A glutamate on one helix of the target lies between a lysine and a tyrosine of the starting nanobody, forming a salt bridge with one and a hydrogen bond with the other. The target is a WhiB family transcriptional regulator from Streptomyces triticirhizae.

Target sequence: MDATGSPQPACTGLDLRAFFPKPSDLGERPTAPERYALAVCAVCPIRRRCLRDDLNAATDLSDVNGVFGGLRQAERREIIRARAQAAKDTEVAK

Starting nanobody: QVQLVESGGGLVQAGDSLRLSCAASGRYSELFKMGWFRQAPGKERERVASIYLVSGGADYADSVKGRFTISRDNAKRTLYLQMNTLKPEDTAVYYCAAADIDLNDYWGQGTQVTVSS

Modelled complex:
């Protein structure tokens, strides 16, 4: 728990550079550096909140870098693309 | 709020091919990833293949690479698994699965694939 009573992120105290490994594409398996960061996030008590906040802060794909919330860069970029497509389909349905 | 229904399972001989289909209904546009899992009796469920719906990027378990092909048709809201050169070890219940952009998971009820020698 941090000073506010919320669970601390699992990455607390780690070198943040470890969360910006060279990204892999969606057709590839995660690289060893990506797997390290993914494993830390997998046990993070605030993983889903961390992911949601990162995705909601992005204004375009260039804002989506590194491993956050247990997803590699390529996966988070895919979600951004999927959200853009979903919004487009809703506009057409109007 | 996505429903997944698998079809195309059956009994075949080793070396045969089968094509599984998974029809998705509901909020398909909310999905970003789909996949096939399988579970043989007495074993844990394992991932067979997955595909990202926008990009089409696909990944396979080593045991099926080169023999199975995952694909999707977003217009028909359907996921496919083409299974070639089937082996008795491929015998399992095959499940369709999907993940939405809020990371909720959805599962079908499964379809049996049995490969006799």
């Amino acid at each position: 728990m941090d000073a506010t009573g919320s669970p601390q992120p699992a990455c607390t105290g780690l070198d943040l550079r470890a969360f910006f490994p060279k990204p892999s594409d969606l057709g590839e398996r995660p690289t060893a550096p990506e797997r390290y960061a993914l494993a830390v996030c997998a046990v993070c008590p605030i993983r889903r909140r961390c992911l949601r906040d990162d995705l909601n802060a992005a204004t375009d794909l260039s804002d989506v870098n590194g491993v956050f919330g247990g997803l590699r860069q390529a996966e988070r970029r895919e979600i951004i693309r999927a959200r853009a497509q979903a919004a487009k389909d809703t506009e057409v349905a109007k | 709020q996505v429903q997944l229904v698998e079809s195309g399972g059956g009994l075949v001989q080793a070396g045969d091919s089968l094509r599984l289909s998974c029809a998705a209904s509901g909020r398909y546009s909310e999905l970003f990833k789909m996949g096939w899992f399988r579970q043989a009796p007495g074993k844990e469920r394992e991932r067979v293949a997955s595909i990202y719906l926008v990009s089409g990027g696909a990944d396979y378990a080593d045991s099926v690479k080169g023999r199975f092909t995952i694909s999707r048709d977003n217009a028909k809201r359907t996921l496919y698994l083409q299974m070639n050169t089937l082996k008795p070890e491929d015998t399992a219940v095959y499940y369709c699965a999907a993940a939405d952009i809020d990371l909720n998971d959805y599962w079908g009820q499964g379809t049996q694939v049995t490969v006799s020698s």

That glutamate is E75, and its partners are binder K33 and Y52, numbered sequentially rather than by an antibody scheme. All structures and binding changes here come from computer prediction, not measurement. Each variant is compared with the parent, the best design so far. Substitutions are always in the binder, and the residues they touch are the target's.

## Variant 1

Q: F32 in CDR1 packs on E78 and I79, while G57 in CDR2 grazes L26 and G27. Are F to Y at position 32 and G to Y at position 57 favourable?

A: Yes, the prediction is favourable, and this becomes the parent. Y32 hydrogen-bonds to E75 and packs on it and I79, while Y57 rests on L26 and G27. Either the added hydroxyl or the added surface could help.

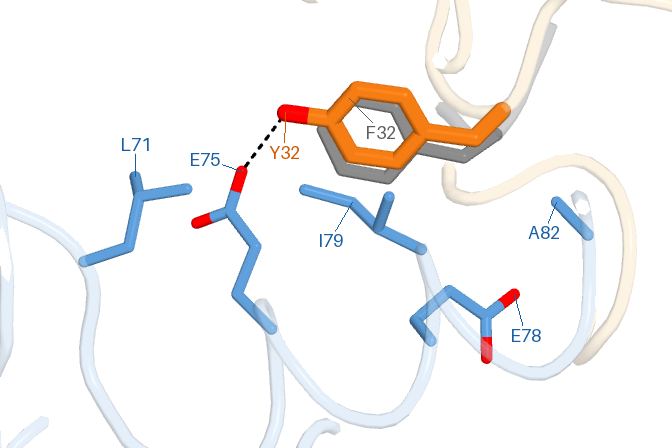
F to Y at position 32 near E75 and I79, with the old side chain gray, the new one orange and target residues blue. Only one of the repeated predictions is pictured each time, with dashes for its possible hydrogen bonds; the discussion ignores those that don't recur across predictions.

## Variant 2

Q: Y57 lies on L26 and G27, and D102 in CDR3 skims R48, R52 and R83. What is expected of Y to K at position 57 with D to N at position 102?

A: Probably improved binding, and both substitutions carry forward. K57 keeps L26 and forms a salt bridge with D25, while N102 only brushes R83. The new charge pair is a plausible, unisolated cause.

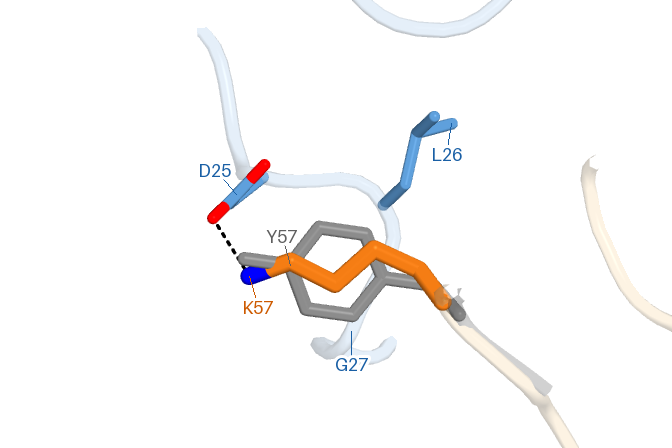
Y to K at position 57, beside D25, L26 and G27.

## Variant 3

Q: Y32 holds E75 and I79. I101 in CDR3 packs on A82 and R83, with a backbone hydrogen bond to R83. Do Y to R at position 32 and I to W at position 101 weaken the interaction?

A: Yes, severely in the prediction. No reliable pose emerges, so contacts cannot tell us why.

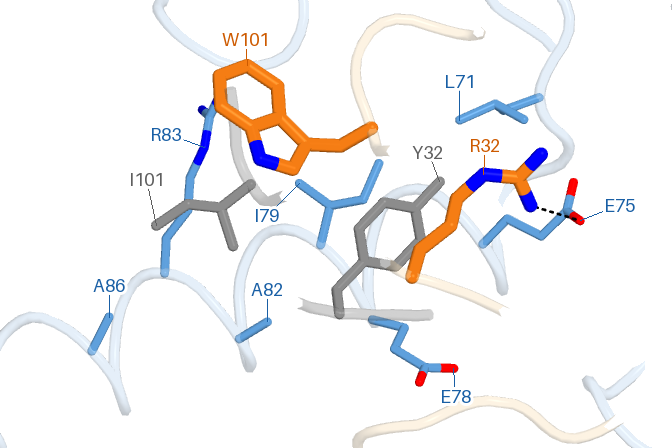
Y to R at position 32 and I to W at position 101, with E75, I79 and R83.

## Variant 4

Q: Y32 and Y52 both hydrogen-bond to E75, and Y52, in CDR2, also packs on L26 and E78. Would you call Y to W at position 32 with Y to D at position 52 favourable?

A: No, predicted binding is far poorer, and the binder cannot be placed with confidence. Aspartate beside two glutamates may be repelled.

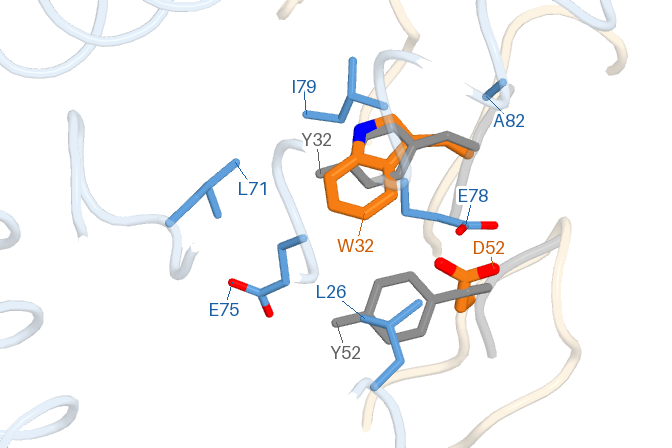
Y to W at position 32 and Y to D at position 52, with L26, E75 and E78.

## Variant 5

Q: L31 in CDR1 hardly reaches A82, while Y32 covers E75 and I79. What should follow from L to F at position 31 and Y to A at position 32?

A: Probably much diminished binding. F31 finds no lasting partner, A32 merely grazes A82, and K57 loses D25. Removing the ring likely leaves I79 less covered.

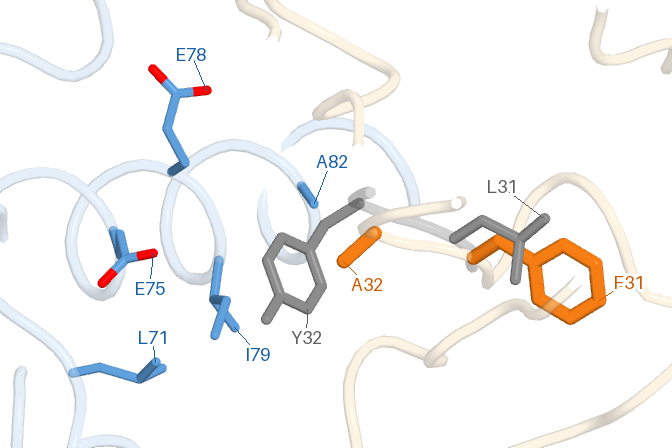
Y to A at position 32 and L to F at position 31, with E75, I79 and A82.

## Variant 6

Q: Y52 spans L26, E75 and E78, and L53 just brushes E78. Do Y to T at position 52 and L to N at position 53 loosen the complex?

A: Yes, the modelled interaction weakens. T52 keeps L26 and hydrogen-bonds to E78, but seems too short to reach E75. N53 stays peripheral. V54 gains R81, while K57 loses D25.

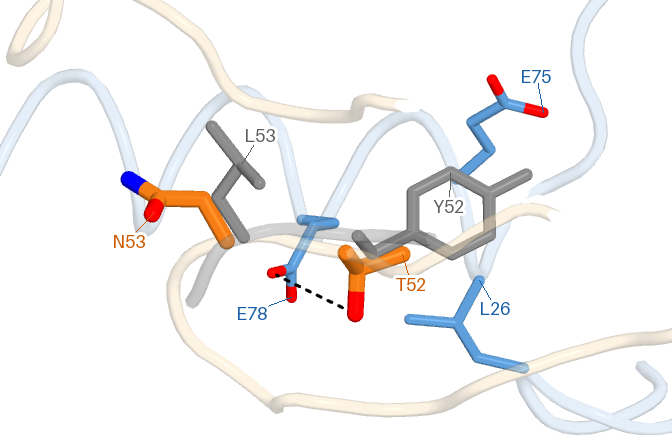
Y to T at position 52 and L to N at position 53, with L26, E75 and E78.

## Variant 7

Q: L31 grazes A82, Y32 holds E75 and I79, and I101 lies on A82 and R83. Is it favourable to combine L to Y at position 31, Y to F at position 32 and I to W at position 101?

A: No, the prediction is unfavourable. Y31 makes no stable contact, F32 keeps only I79, and W101 covers I79, A82 and R83. Binder D59 and Y60 gain bonds to R29, but L103 leaves R52 and L55. The gains apparently fail to offset the losses.

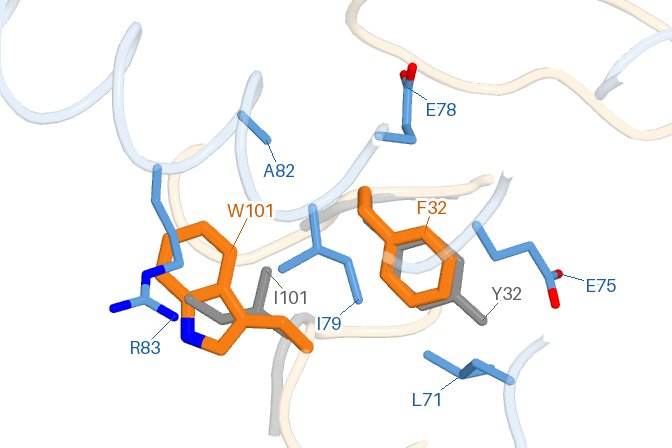
I to W at position 101 and Y to F at position 32 near I79 and R83, with the old binder laid onto the new pose.

## Variant 8

Q: Y32 and Y52 share E75, while V54 packs on A82 and bonds to E78 through its backbone. What do you expect from Y to W at position 32, Y to H at position 52 and V to W at position 54?

A: Probably far weaker binding. W32 packs on L71, E75 and I79 without a hydrogen bond, H52 still bonds to E75, and W54 reaches Q85. S55 loses its backbone bond to E78 and K57 its bridge to D25, suggesting that the bulk displaces CDR2.

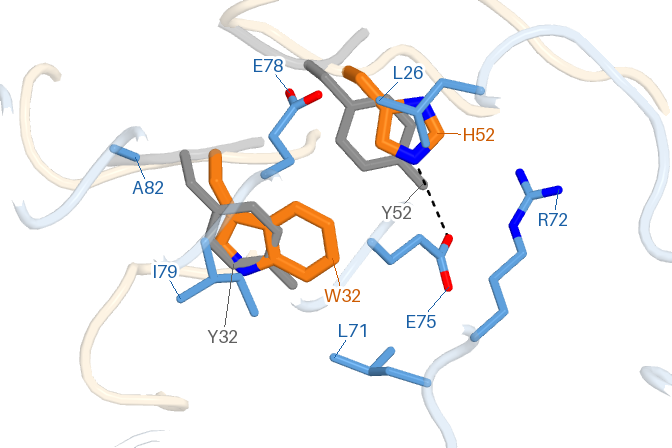
Y to W at position 32 and Y to H at position 52, with L71, E75 and E78.

## Variant 9

Q: A58 skims G27. L103 in CDR3 packs on L51, R52 and L55, and its backbone bonds to R48. Do A to H at position 58 and L to K at position 103 weaken the interaction?

A: Yes, predicted binding drops. H58 remains marginal, while K103 touches L51 and L71 but loses R48, R52 and L55. A positive charge probably suits this patch of leucines and arginines poorly.

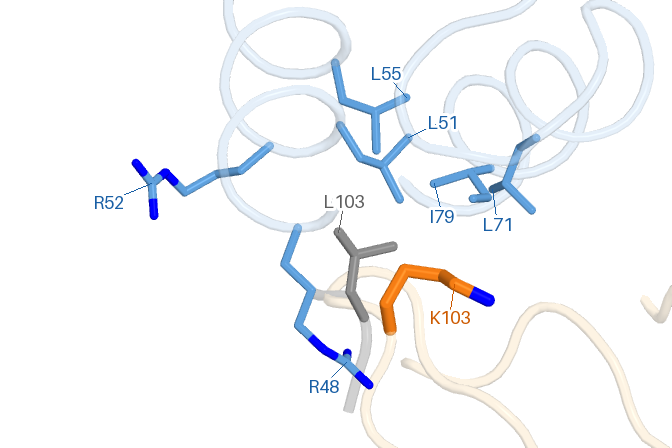
L to K at position 103, among R48, L51, R52 and L55.

## Variant 10

Q: Y32 bonds to E75, whereas D105 in CDR3 has no regular partner. Could you say whether Y to F at position 32 with D to A at position 105 is favourable?

A: It is predicted to be strongly unfavourable. F32 retains only I79, A105 stays out of contact, and K57 loses D25. The missing hydroxyl is a suspect, though position 105 could act indirectly.

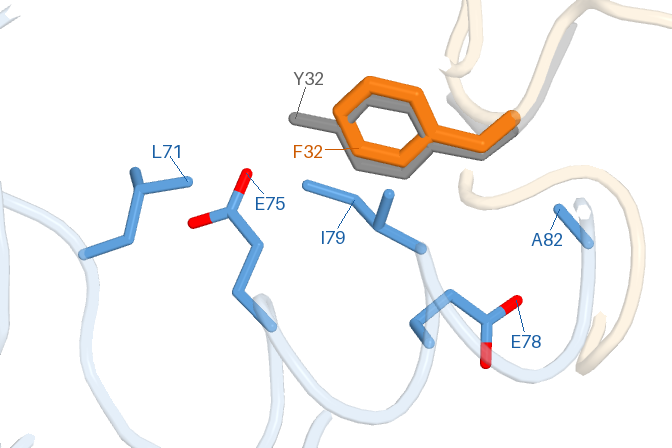
Y to F at position 32, with E75, E78 and I79.

## Variant 11

Q: Y32 bonds to E75, K57 pairs with D25, and N104 has no steady contact. What is the likely outcome of Y to F at position 32, K to S at position 57 and N to R at position 104?

A: Probably greatly diminished binding. F32 keeps I79, S57 keeps L26, and R104 finds nothing. Losing bonds to two acidic residues may explain it.

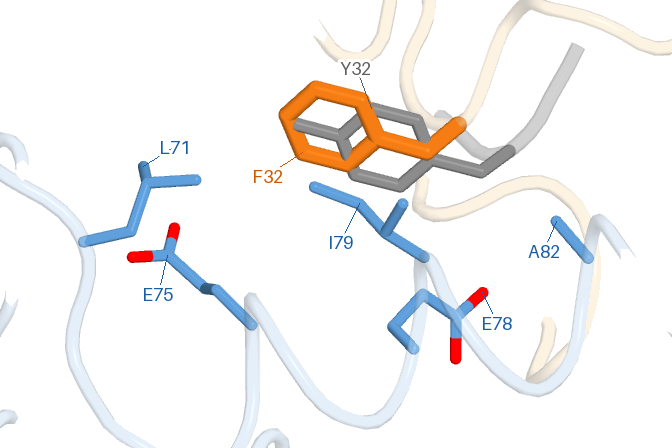
Y to F at position 32, near L71, E75 and I79.

## Variant 12

Q: Y32 holds E75 and I79, I101 covers A82 and R83, and N102 brushes R83. Does binding suffer with Y to F at position 32, I to T at position 101 and N to T at position 102?

A: Yes, the computed interaction weakens. F32 packs on E75 and I79 without the hydrogen bond. T101 keeps the old contacts and adds I79, and T102 is marginal. K57 loses D25 and L103 loses R52 and L55, so the cost may be spread out.

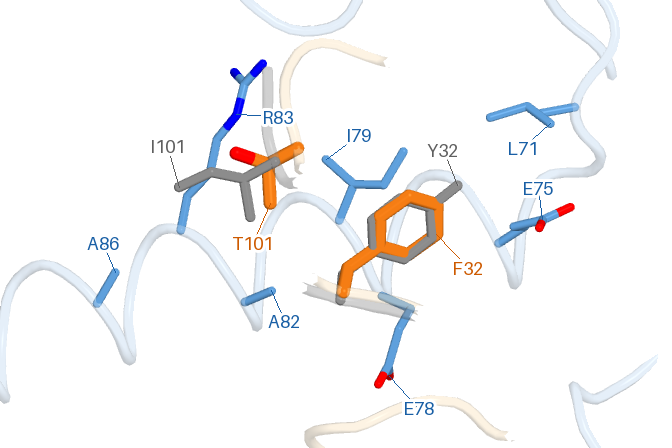
I to T at position 101 and Y to F at position 32, with E75, I79 and R83.

## Variant 13

Q: K33 pairs with E75, A58 grazes G27, and I101 rests on A82 and R83. Are K to R at position 33, A to S at position 58 and I to L at position 101 favourable?

A: No, they are predicted to be unfavourable. All three reproduce the old contacts, which leaves the result largely unexplained, although V54 loses its backbone bond to E78.

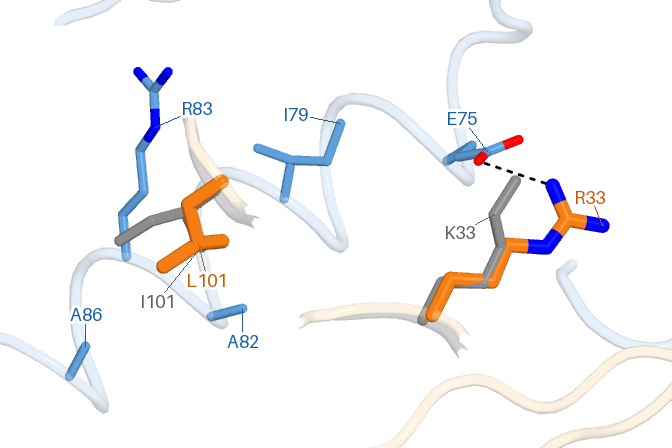
I to L at position 101 and K to R at position 33, with E75, A82 and R83.

## Variant 14

Q: With Y32 bonded to E75 and K57 to D25, what is expected of just Y to F at position 32 and K to S at position 57?

A: Probably much weaker binding. Both bonds disappear, and L103 slips off R52 and L55. This pair therefore produces a large predicted loss without the R104 of variant 11.

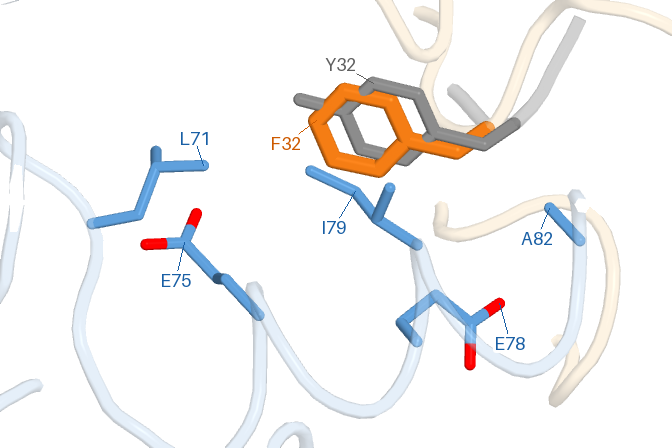
Y to F at position 32, beside E75, I79 and A82.

## Variant 15

Q: S29 in CDR1 skims A82, A86 and D89, Y52 bonds to E75, and I101 lies against R83. Do S to Y at position 29, Y to K at position 52 and I to W at position 101 weaken the interaction?

A: Yes, sharply in the prediction, with no trustworthy pose. W101 still allows a pose in variant 7, so suspicion leans toward the other two.

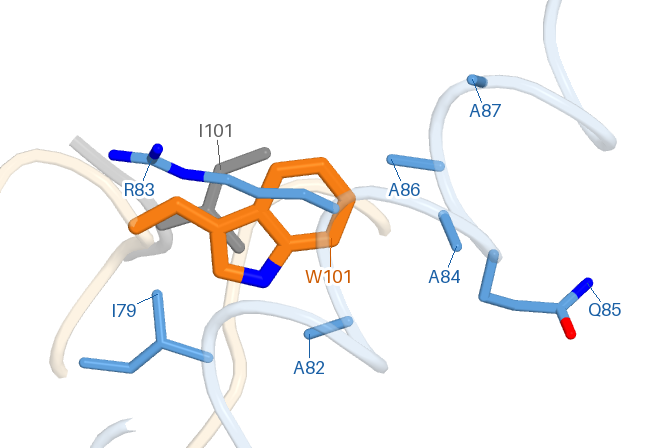
I to W at position 101 near I79, A82 and R83, with the variant laid onto the parent's pose.

## Variant 16

Q: Y32 and Y52 meet E75, and V54 contacts E78 and A82. Would Y to E at position 32, Y to R at position 52 and V to S at position 54 be favourable?

A: No, the prediction is far worse, and the pose is uncertain. Charged chains may be poor stand-ins for the two rings, and E32 could repel E75.

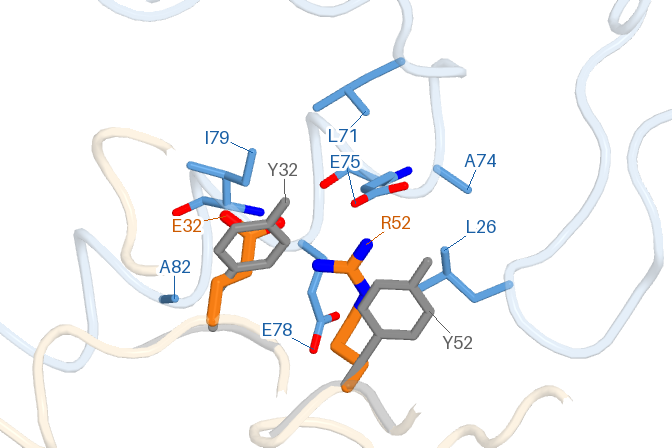
Y to E at position 32 and Y to R at position 52 near E75 and E78, with the variant laid onto the parent's pose.

## Variant 17

Q: L31 grazes A82, Y52 spans L26, E75 and E78, and I101 packs on A82 and R83. What should come of L to D at position 31, Y to R at position 52 and I to E at position 101?

A: Probably far weaker binding. With no dependable pose the cause stays open, though every variant with D, K or R at position 52 has ended this way.

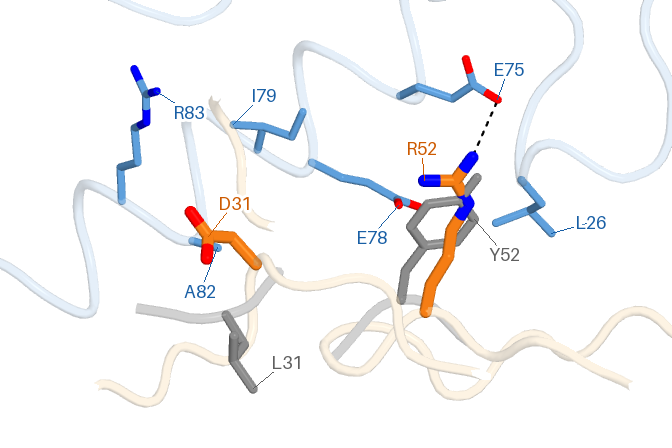
Y to R at position 52 and L to D at position 31, with L26, E78 and A82.

## Variant 18

Q: E30 in CDR1 has no steady partner, A58 skims G27, and I101 covers A82 and R83. Do E to S at position 30, A to T at position 58 and I to D at position 101 weaken the interaction?

A: No, the predicted interaction tightens, and all three are kept. D101 packs on I79 and forms a salt bridge with R83, the likeliest contributor since S30 and T58 make no stable contact. Y32 loses its hydrogen bond to E75 but adds packing on L71 and E78. The K57 bridge to D25 and the binder D62 bridge to R29 also go, so none of these bonds appears indispensable.

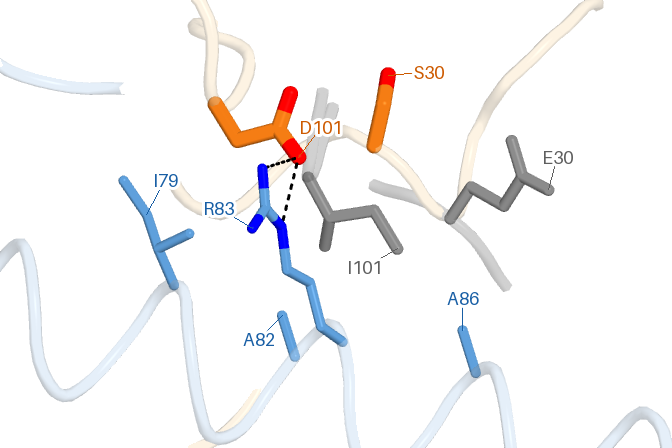
I to D at position 101 and E to S at position 30, with I79, A82 and R83.

## What the target wants

Variant 18 is the best design overall, predicted to bind far better than the start, with a moderately confident interface. It carries S30, Y32, K57, T58, D101 and N102 as its substitutions.

Final sequence: QVQLVESGGGLVQAGDSLRLSCAASGRYSSLYKMGWFRQAPGKERERVASIYLVSGKTDYADSVKGRFTISRDNAKRTLYLQMNTLKPEDTAVYYCAAADDNLNDYWGQGTQVTVSS

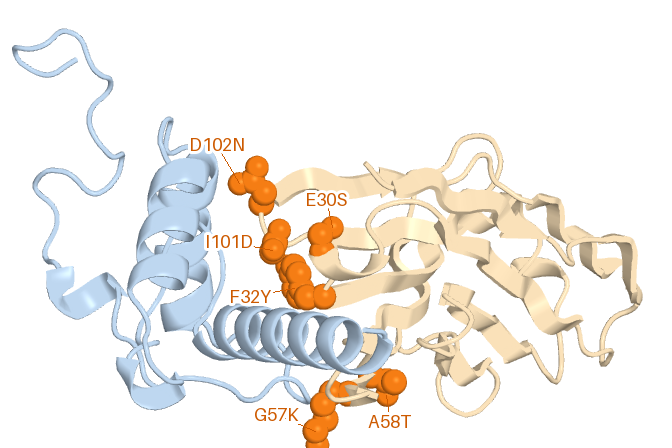
The final complex, with the target pale blue, the binder pale orange and side chains that differ from the start as orange spheres.

Substitutions always come in groups here, so individual preferences are inferences. Around target E75, E78 and I79, the predictions favour tyrosines at binder positions 32 and 52, offering both flat packing surfaces and hydroxyls, with K33 pairing with E75. A compact V54 and S55 let the CDR2 backbone bond to E78, while K57 lies on target L26 and G27.

The target's arginines appear to welcome acids and backbone partners. Binder D101 pairs with R83, D59 and the Y60 backbone hold R29, and the N102 and L103 backbones bond to R48. The leucine at position 103 suits the hydrophobic surface of target L51 and L71.

The predictions argue against replacing either tyrosine, even with phenylalanine at 32, and especially against charged residues at those positions. They also discourage extra bulk at 54 and a positive charge at 103.